# Nanobody design against an XRE family transcriptional regulator

The target was a DNA-binding XRE family transcriptional regulator from *Anaeroplasma bactoclasticum*.

Target sequence: MRAGTISSIFIGQRIKDLRKNNNETIKDLSKVLNVSEATIYSWEAGQRIPRLELLVNICNKYHVSLDSFVFYEN

Starting nanobody (VHH), numbered sequentially along the chain: QVQLQESGGGLVEAGGSLRLSCLGSGLTISSYFMGWFRQAPGKEREFVASISPRGSITNYADSVKGRFTISRDNAKNTVYLQMSSLKPEDTAVYYCAGDRYFGNVVWGQGTQVTVSS

Modelled complex:
């Protein structure tokens, strides 16, 4: 079993990558998730971590697993 | 008593280069996901670059890709940001940040970078 690590910086960049890869603005994502644009910015800047429910919603939106937000390095 | 100390900022002409350093003081950064952020006057702090504990994963803001390189030397307990092809838009206070525990980001005090045209 791999040891995984959670990092607000890593999670933020993963969210930004998913959004950009889908050609979406911060406003687009904030509308889908029903959160403020400031909230999305704070996540992507690594300042705050989304609550678990919101991470699941992000995973469902972009068809990725929660594991994509866990960083692994031997 | 976690502390990060940035250095290497200053004045530089557009097109020039600078290397910023971030020294861990009172902590061993080798287990930290490290990053550089910047804040210009009147703007929100924005992500610049990040690097995983062993350096195998790096990320960059679109605005700096191809011009900035993040690196680390864990033996020296230091993270670097090599900045090249600098533009006036890069003018900001640059902050080092470290994250090992989710939600507990450690911030440095910042170093000023000013790029003149």
């Amino acid at each position: 079993m791999r040891a995984g690590t959670i990092s607000s910086i890593f999670i933020g960049q993963r969210i930004k990558d998913l959004r950009k890869n889908n050609n979406e603005t911060i406003k687009d994502l904030s509308k889908v998730l029903n959160v403020s644009e400031a909230t999305i910015y704070s996540w992507e800047a690594g300042q705050r971590i989304p609550r678990l429910e919101l991470l699941v919603n992000i995973c469902n939106k972009y068809h990725v697993s929660l594991d994509s937000f866990v960083f692994y390095e031997n | 008593q976690v502390q990060l100390q940035e250095s290497g900022g200053g004045l530089v002409e557009a097109g020039g280069s600078l290397r910023l350093s971030c020294l861990g003081s009172g902590l061993t950064i080798s287990s930290y996901f490290m990053g550089w952020f910047r804040q210009a006057p009147g703007k929100e702090r924005e992500f610049v670059a990040s690097i995983s504990p062993r350096g195998s994963i790096t990320n960059y803001a679109d605005s700096v890709k191809g011009r900035f390189t993040i690196s680390r030397d864990n033996a020296k307990n230091t993270v670097y940001l090599q900045m090249s092809s600098l533009k006036p838009e890069d003018t900001a206070v640059y902050y080092c940040a470290g994250d090992r525990y989710f939600g507990n980001v450690v911030w440095g005090q910042g170093t000023q970078v000013t790029v003149s045209s």

All structures and effects described here are unverified predictions from a structural model, not measurements.

## Step 1: P53L, R54K, S56Y, N59G

The predicted effect of P53L, R54K, S56Y and N59G on binding was detrimental. In the parent sequence, these CDR2 positions gripped the target's C-terminal tail and a nearby helix: Pro53 lay against Phe71, Arg54 hydrogen-bonded to Glu73 and Asn74, Ser56 to Glu73, and Asn59 rested on Gln13. The variant could not be placed reliably. Swapping a small hydrogen-bonding serine for bulky tyrosine may have contributed.

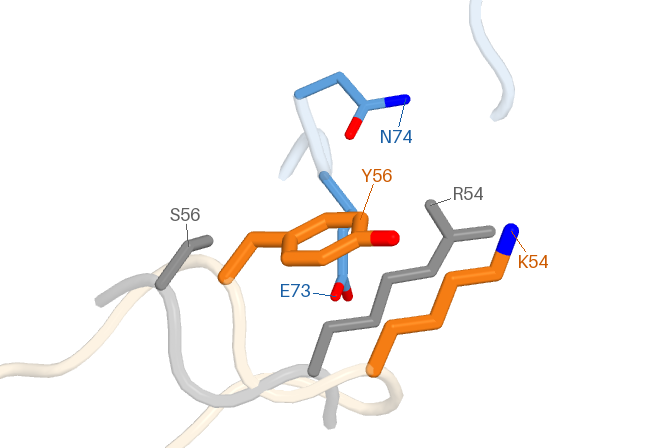
R54K and S56Y beside target Glu73 and Asn74, with old side chains in gray, new ones in orange and target residues in blue. Throughout, dashed lines are the polar contacts of just the one model drawn; some don't hold up in repeat predictions, and the text doesn't count them.

## Step 2: R54I, S56R, A97T, Y101I

Modelled binding after R54I, S56R, A97T and Y101I deteriorated, and no dependable pose emerged. In CDR3, Ala97 and Tyr101 had only grazed target Ile9 and Ile6. The CDR2 changes seem likelier causes, since isoleucine lacks Arg54's polar side chain and arginine is far longer than the Ser56 that bonded to target Glu73.

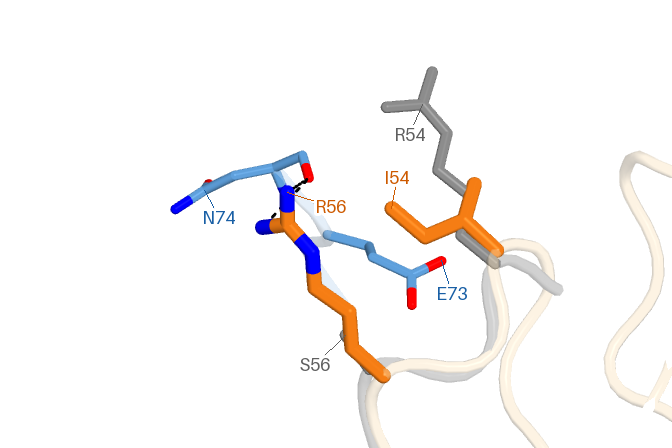
R54I and S56R with target Glu73 and Asn74.

## Step 3: F33Y, I57T, F102L, G103N

F33Y, I57T, F102L and G103N together were predicted to be affinity-reducing. Phe33 in CDR1 had packed against target Ser7, Ile9, Phe10 and Phe71. Binder Ile57 also met target Phe71, while Phe102 covered target Ile6 and Ile49 and Gly103 made little contact. Threonine and leucine offer less nonpolar surface than the residues they replaced, but with the variant's placement uncertain, no single mutation could be blamed.

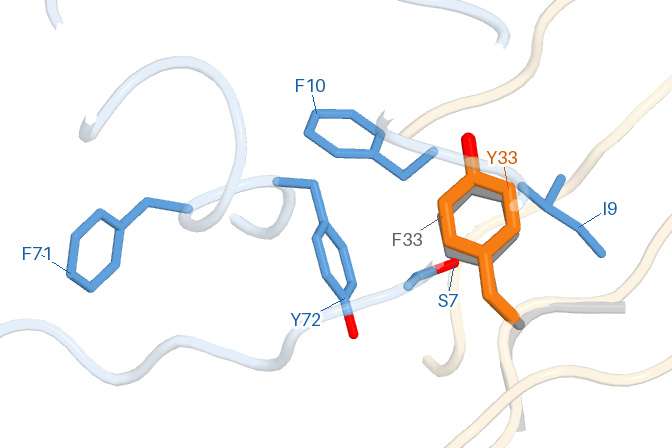
F33Y with target Ser7, Ile9, Phe10, Phe71 and Tyr72.

## Step 4: S31T, F33M, P53L, V105W

Per the model, S31T, F33M, P53L and V105W moved binding downward from the parent sequence. Ser31 had no lasting contact, and Val105 only brushed target Ser8 and Gly46. Binder Phe33 and Pro53 both lay against target Phe71, so losing a flat aromatic ring and a loop-stiffening proline may have loosened that patch. The model did not settle on a bound arrangement.

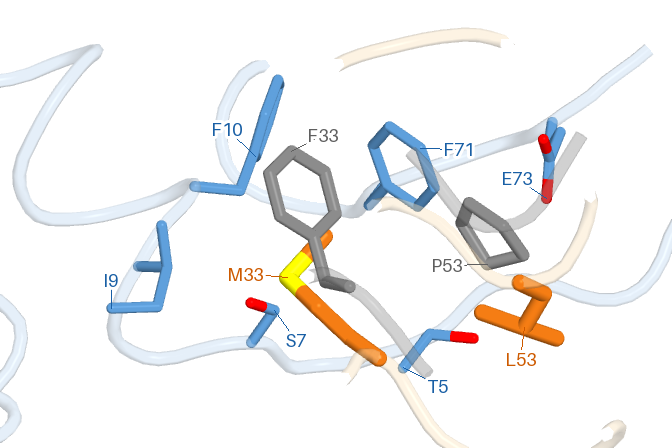
F33M and P53L with target Thr5, Ser7, Ile9, Phe10, Phe71 and Glu73.

## Step 5: D99Y

The D99Y variant's predicted affinity sank far below that of the parent sequence. Asp99 in CDR3 had hydrogen-bonded to target Ser7 and Ser8 and to the backbone of Ser8 and Ile9, at the start of a helix. A short carboxylate suits such a site, where backbone NH groups lack partners within the helix. Tyrosine, large and uncharged, presumably could not reproduce this cap, and the variant had no credible pose.

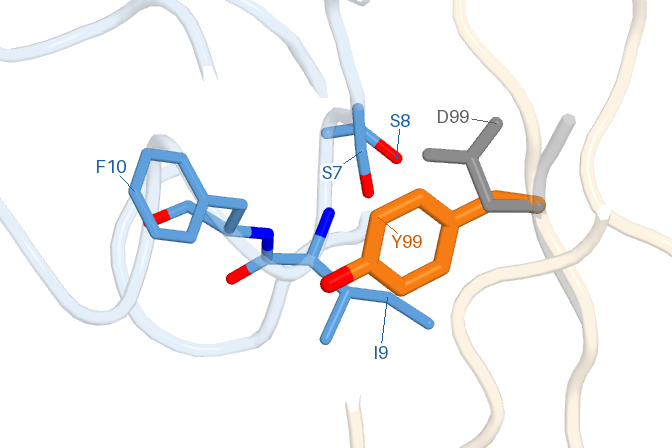
D99Y laid onto the parent sequence's pose, with target Ser7, Ser8, Ile9 and Phe10.

## Step 6: S52G, I57L, D99N, G103N

All told, the variant with S52G, I57L, D99N and G103N was predicted to bind more weakly, and its position on the target was unresolved. Glycine removed the Ser52 hydroxyl that bonded to target Glu73, and leucine reshaped the side chain facing target Phe71. Asparagine kept Asp99's size but lost its charge, which may have weakened the helix cap. Gly103 had been peripheral.

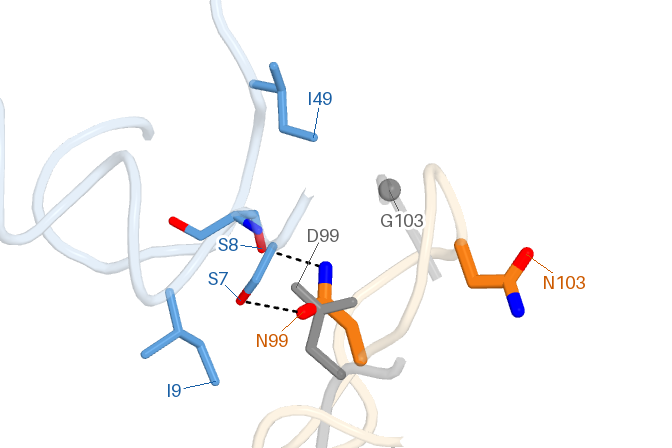
D99N and G103N with target Ser7, Ser8, Ile9 and Ile49.

## Step 7: F33Y, G55W, S56E, Y101S

The computed effect of F33Y, G55W, S56E and Y101S was unfavorable. Binder Gly55 had lain just within reach of target Glu73, and Ser56 had bonded to it. Tryptophan could crowd that turn, and glutamate would put one negative charge beside another. These explanations remained tentative without a trustworthy pose, and the roles of F33Y and Y101S could not be separated.

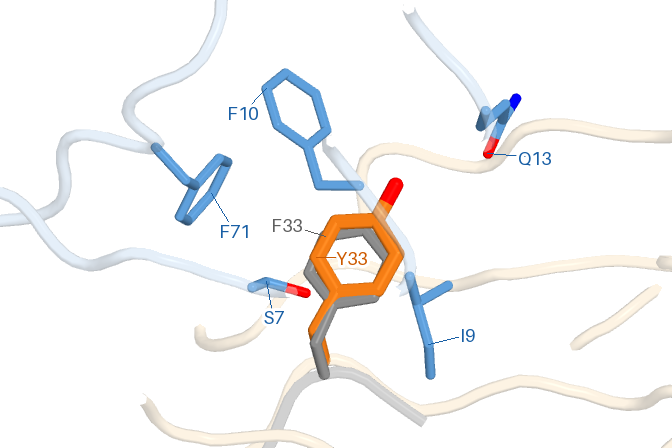
F33Y with target Ser7, Ile9, Phe10, Gln13 and Phe71.

## Step 8: F33M, P53L, F102L, V105W

After F33M, P53L, F102L and V105W, predicted binding deteriorated. This set shared three mutations with step 4 and likewise gave no clear docking. It removed two binder rings, one against target Ile9, Phe10 and Phe71 and the other against Ile6 and Ile49. The repeated loss cast suspicion on the shared mutations without distinguishing among them.

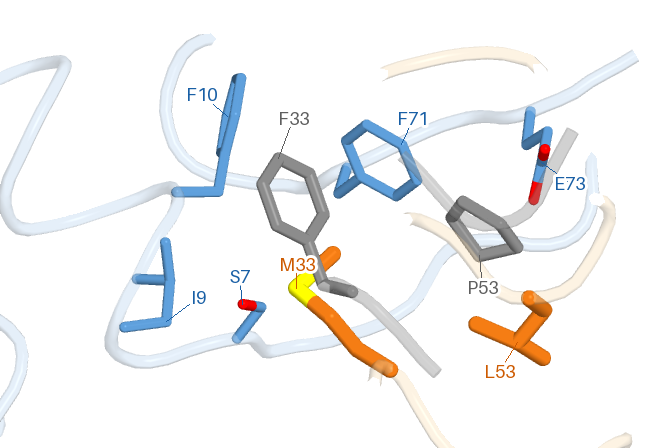
F33M and P53L with target Ser7, Ile9, Phe10, Phe71 and Glu73.

## Step 9: F33Y

F33Y alone was predicted to be affinity-enhancing, and the variant became the parent sequence. Tyr33 packed against the same target residues as Phe33: Ser7, Ile9, Phe10 and Phe71. The ring was preserved, but the hydroxyl formed no identified hydrogen bond, so the contacts did not explain the gain. The losses in steps 3 and 7 therefore probably came from the accompanying mutations.

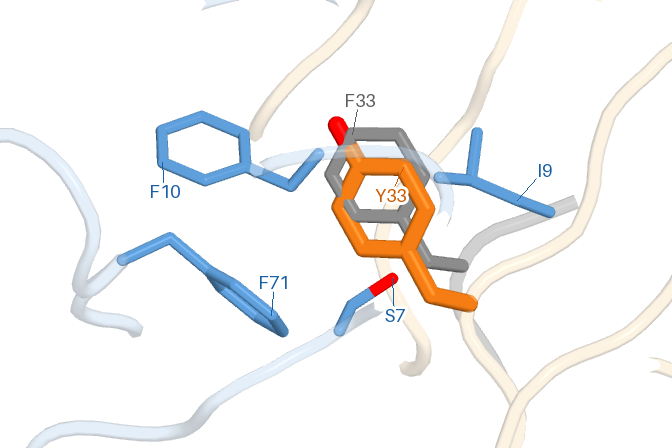
F33Y with target Ser7, Ile9, Phe10 and Phe71.

## Step 10: Y33E, S50A, S56L, F102V

In the model, Y33E, S50A, S56L and F102V moved binding sharply downward, leaving no convincing complex. Glutamate put a charge where the Tyr33 ring had met a largely nonpolar target patch, a plausible main cause. Leucine also removed Ser56's hydroxyl from target Glu73, and valine shrank the side chain covering target Ile6 and Ile49. Ser50 had only skimmed target Ile9.

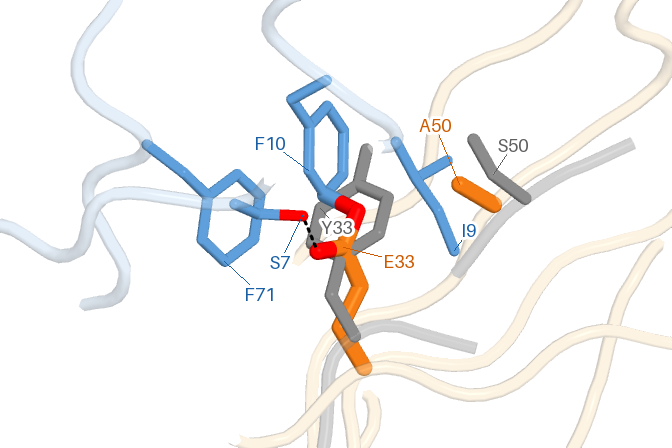
Y33E and S50A with target Ser7, Ile9, Phe10 and Phe71.

## Step 11: P53Q, R100N, N104D, V105F

With P53Q, R100N, N104D and V105F, predicted affinity rose above that of the parent sequence, and all four were carried forward. Phe105 packed against target Ile9 and Gly46, where valine had hardly reached the surface. Gln53 traded proline's contact with target Phe71 for a backbone hydrogen bond to Glu73. Neither Asn100 nor Asp104 held a steady contact.

Binder Phe102 lost its packing against target Ile6 and Ile49, so those contacts appeared dispensable, and Asp99 stopped packing against target Ile9. The new ring and hydrogen bond may have outweighed these losses, though neither was tested alone.

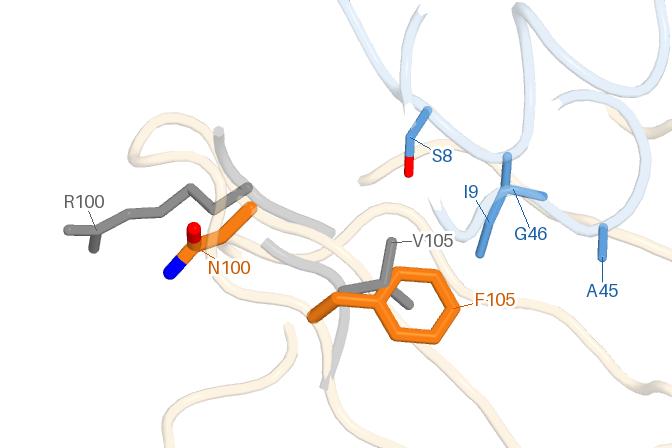
V105F and R100N with target Ser8, Ile9, Ala45 and Gly46.

## Step 12: I57Y

Overall, the I57Y variant was expected to bind the target much more weakly. Ile57 in CDR2 had packed against target Phe71, and with tyrosine there the model found no reliable binding mode. The larger ring may not have fitted with the neighboring binder residues and the target's tail arranged as they were.

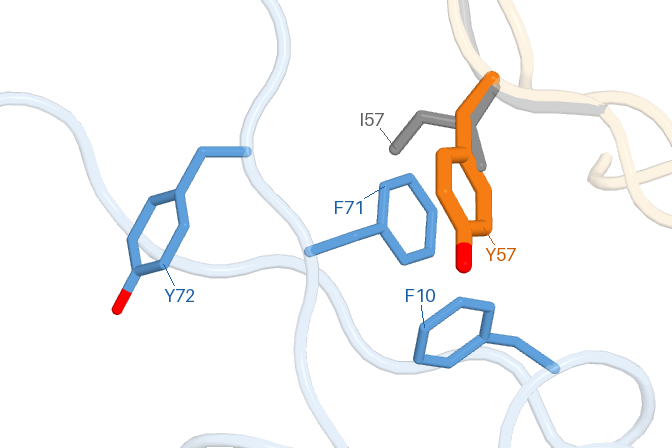
I57Y laid onto the parent sequence's pose, with target Phe10, Phe71 and Tyr72.

## Step 13: G35S, R54L, S56A, I57F

The modelled effect of G35S, R54L, S56A and I57F was strongly detrimental, and the pose was indeterminate. Leucine and alanine removed polar side chains from the stretch that bonded to target Glu73 and Asn74. Phenylalanine again put a ring at the position facing target Phe71, and serine added bulk where Gly35 had been close to target Ile9. Any of these could have contributed.

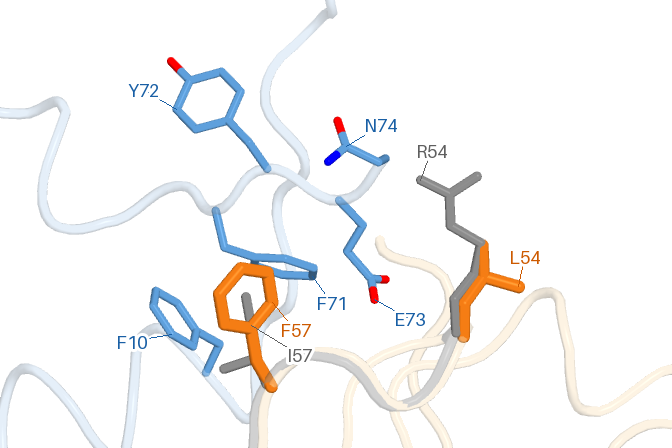
R54L and I57F laid onto the parent sequence's pose, with target Phe10, Phe71, Tyr72, Glu73 and Asn74.

## Step 14: D99L

Predicted binding after D99L deteriorated steeply, with no well-defined pose. Leucine is close to aspartate in shape, but its side chain cannot accept hydrogen bonds from target Ser7 or the backbone of Ser8 and Ile9. Together with D99Y and the set containing D99N, this suggested that the site needed the carboxylate itself.

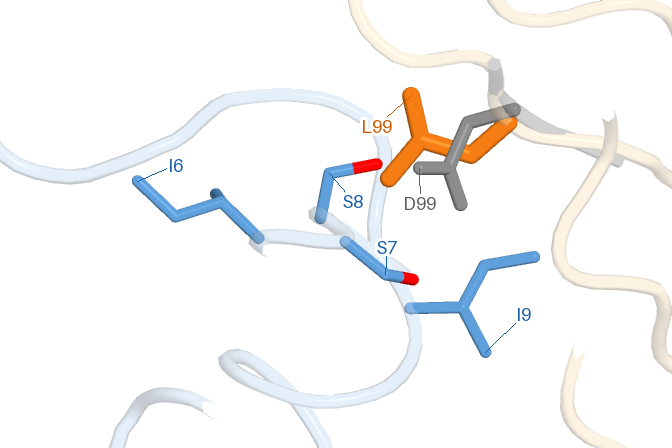
D99L laid onto the parent sequence's pose, with target Ile6, Ser7, Ser8 and Ile9.

## Step 15: S52T, Q53L, G55M, Y101G

The combination of S52T, Q53L, G55M and Y101G was computed to be strongly affinity-reducing. Binder Ser52 and Gln53 had hydrogen-bonded to target Glu73, with Gly55 close by, and Tyr101 had rested on target Thr5. Added branching and nonpolar bulk may have distorted the CDR2 turn, although no usable pose was available to confirm it. Every variant containing Leu53 had fared worse, always alongside other mutations.

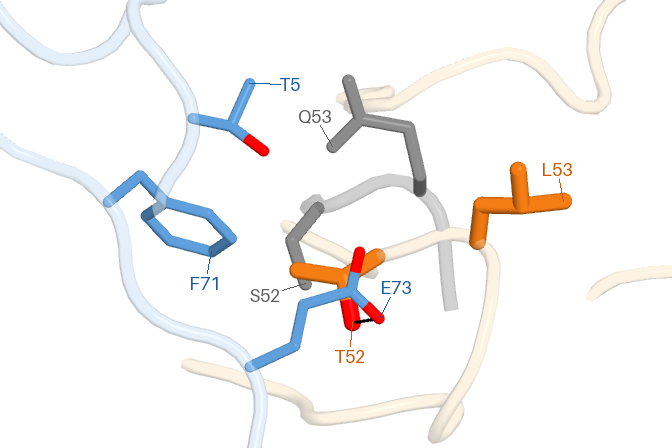
S52T and Q53L with target Thr5, Phe71 and Glu73.

## Step 16: I57Y, N59K, Y101G, G103D

Per the model, I57Y, N59K, Y101G and G103D moved binding far upward, and all four were kept. Lys59 formed a salt bridge with target Asp17, whereas asparagine had only brushed Phe10. Tyr57 packed against target Phe10 instead of Phe71. Gly101 retained only slight contact with target Thr5 and Ile6, and Asp103 had no steady partner.

The target's tail also shifted: binder Tyr33 and Ser52 left Phe71 for Tyr72, and Ser52 exchanged its hydrogen bond to Glu73 for one to Asn74. Since I57Y alone had been strongly unfavorable, the ring apparently depended on its companions, perhaps through the salt bridge or this rearrangement. Y101G had also appeared in a losing set, and no single mutation could be credited.

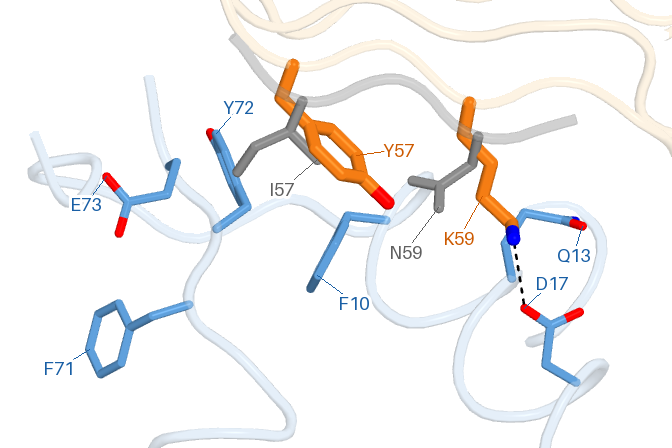
I57Y and N59K with target Phe10, Gln13, Asp17, Phe71, Tyr72 and Glu73.

## Final design

The best design came from step 16 and carried F33Y, P53Q, I57Y, N59K, R100N, Y101G, G103D, N104D and V105F. It was predicted to bind far better than the starting nanobody, with moderate confidence in the modelled interface.

Final sequence: QVQLQESGGGLVEAGGSLRLSCLGSGLTISSYYMGWFRQAPGKEREFVASISQRGSYTKYADSVKGRFTISRDNAKNTVYLQMSSLKPEDTAVYYCAGDNGFDDFVWGQGTQVTVSS

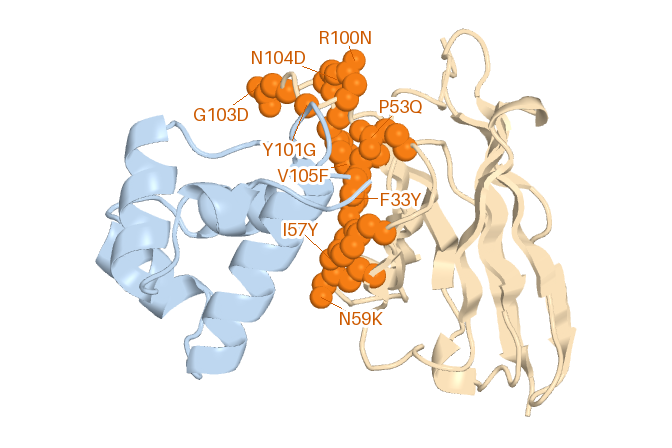
The final complex, with the target in pale blue, the binder in pale orange and side chains that differ from the start as orange spheres.

## What the target wants from a binder

The predictions favored aspartate at binder position 99, capping the target helix at Ser7 to Ile9, and aromatic rings on the adjoining nonpolar surface. Tyr33 covered target Ile9, Phe10 and Tyr72, Phe105 met Ile9, Gly46 and Gln47, and Tyr57 met Phe10. Framework residues Phe37, Glu44 and Phe47, never mutated, packed against target Ile9 and Ala45, Tyr41, and Gln13, respectively.

At the target's tail, the model preferred a polar CDR2, with Ser52, Gln53, Arg54 and Ser56 hydrogen-bonding to target Asn74 and Gln53 also to Tyr72. The best design placed a positive charge, Lys59, opposite target Asp17.

The clearest changes to avoid were replacing Asp99 and introducing Tyr57 without its accompanying mutations. On weaker evidence from combined mutations, the predictions also disfavored losing the ring at position 33 and adding nonpolar bulk across positions 52 to 56.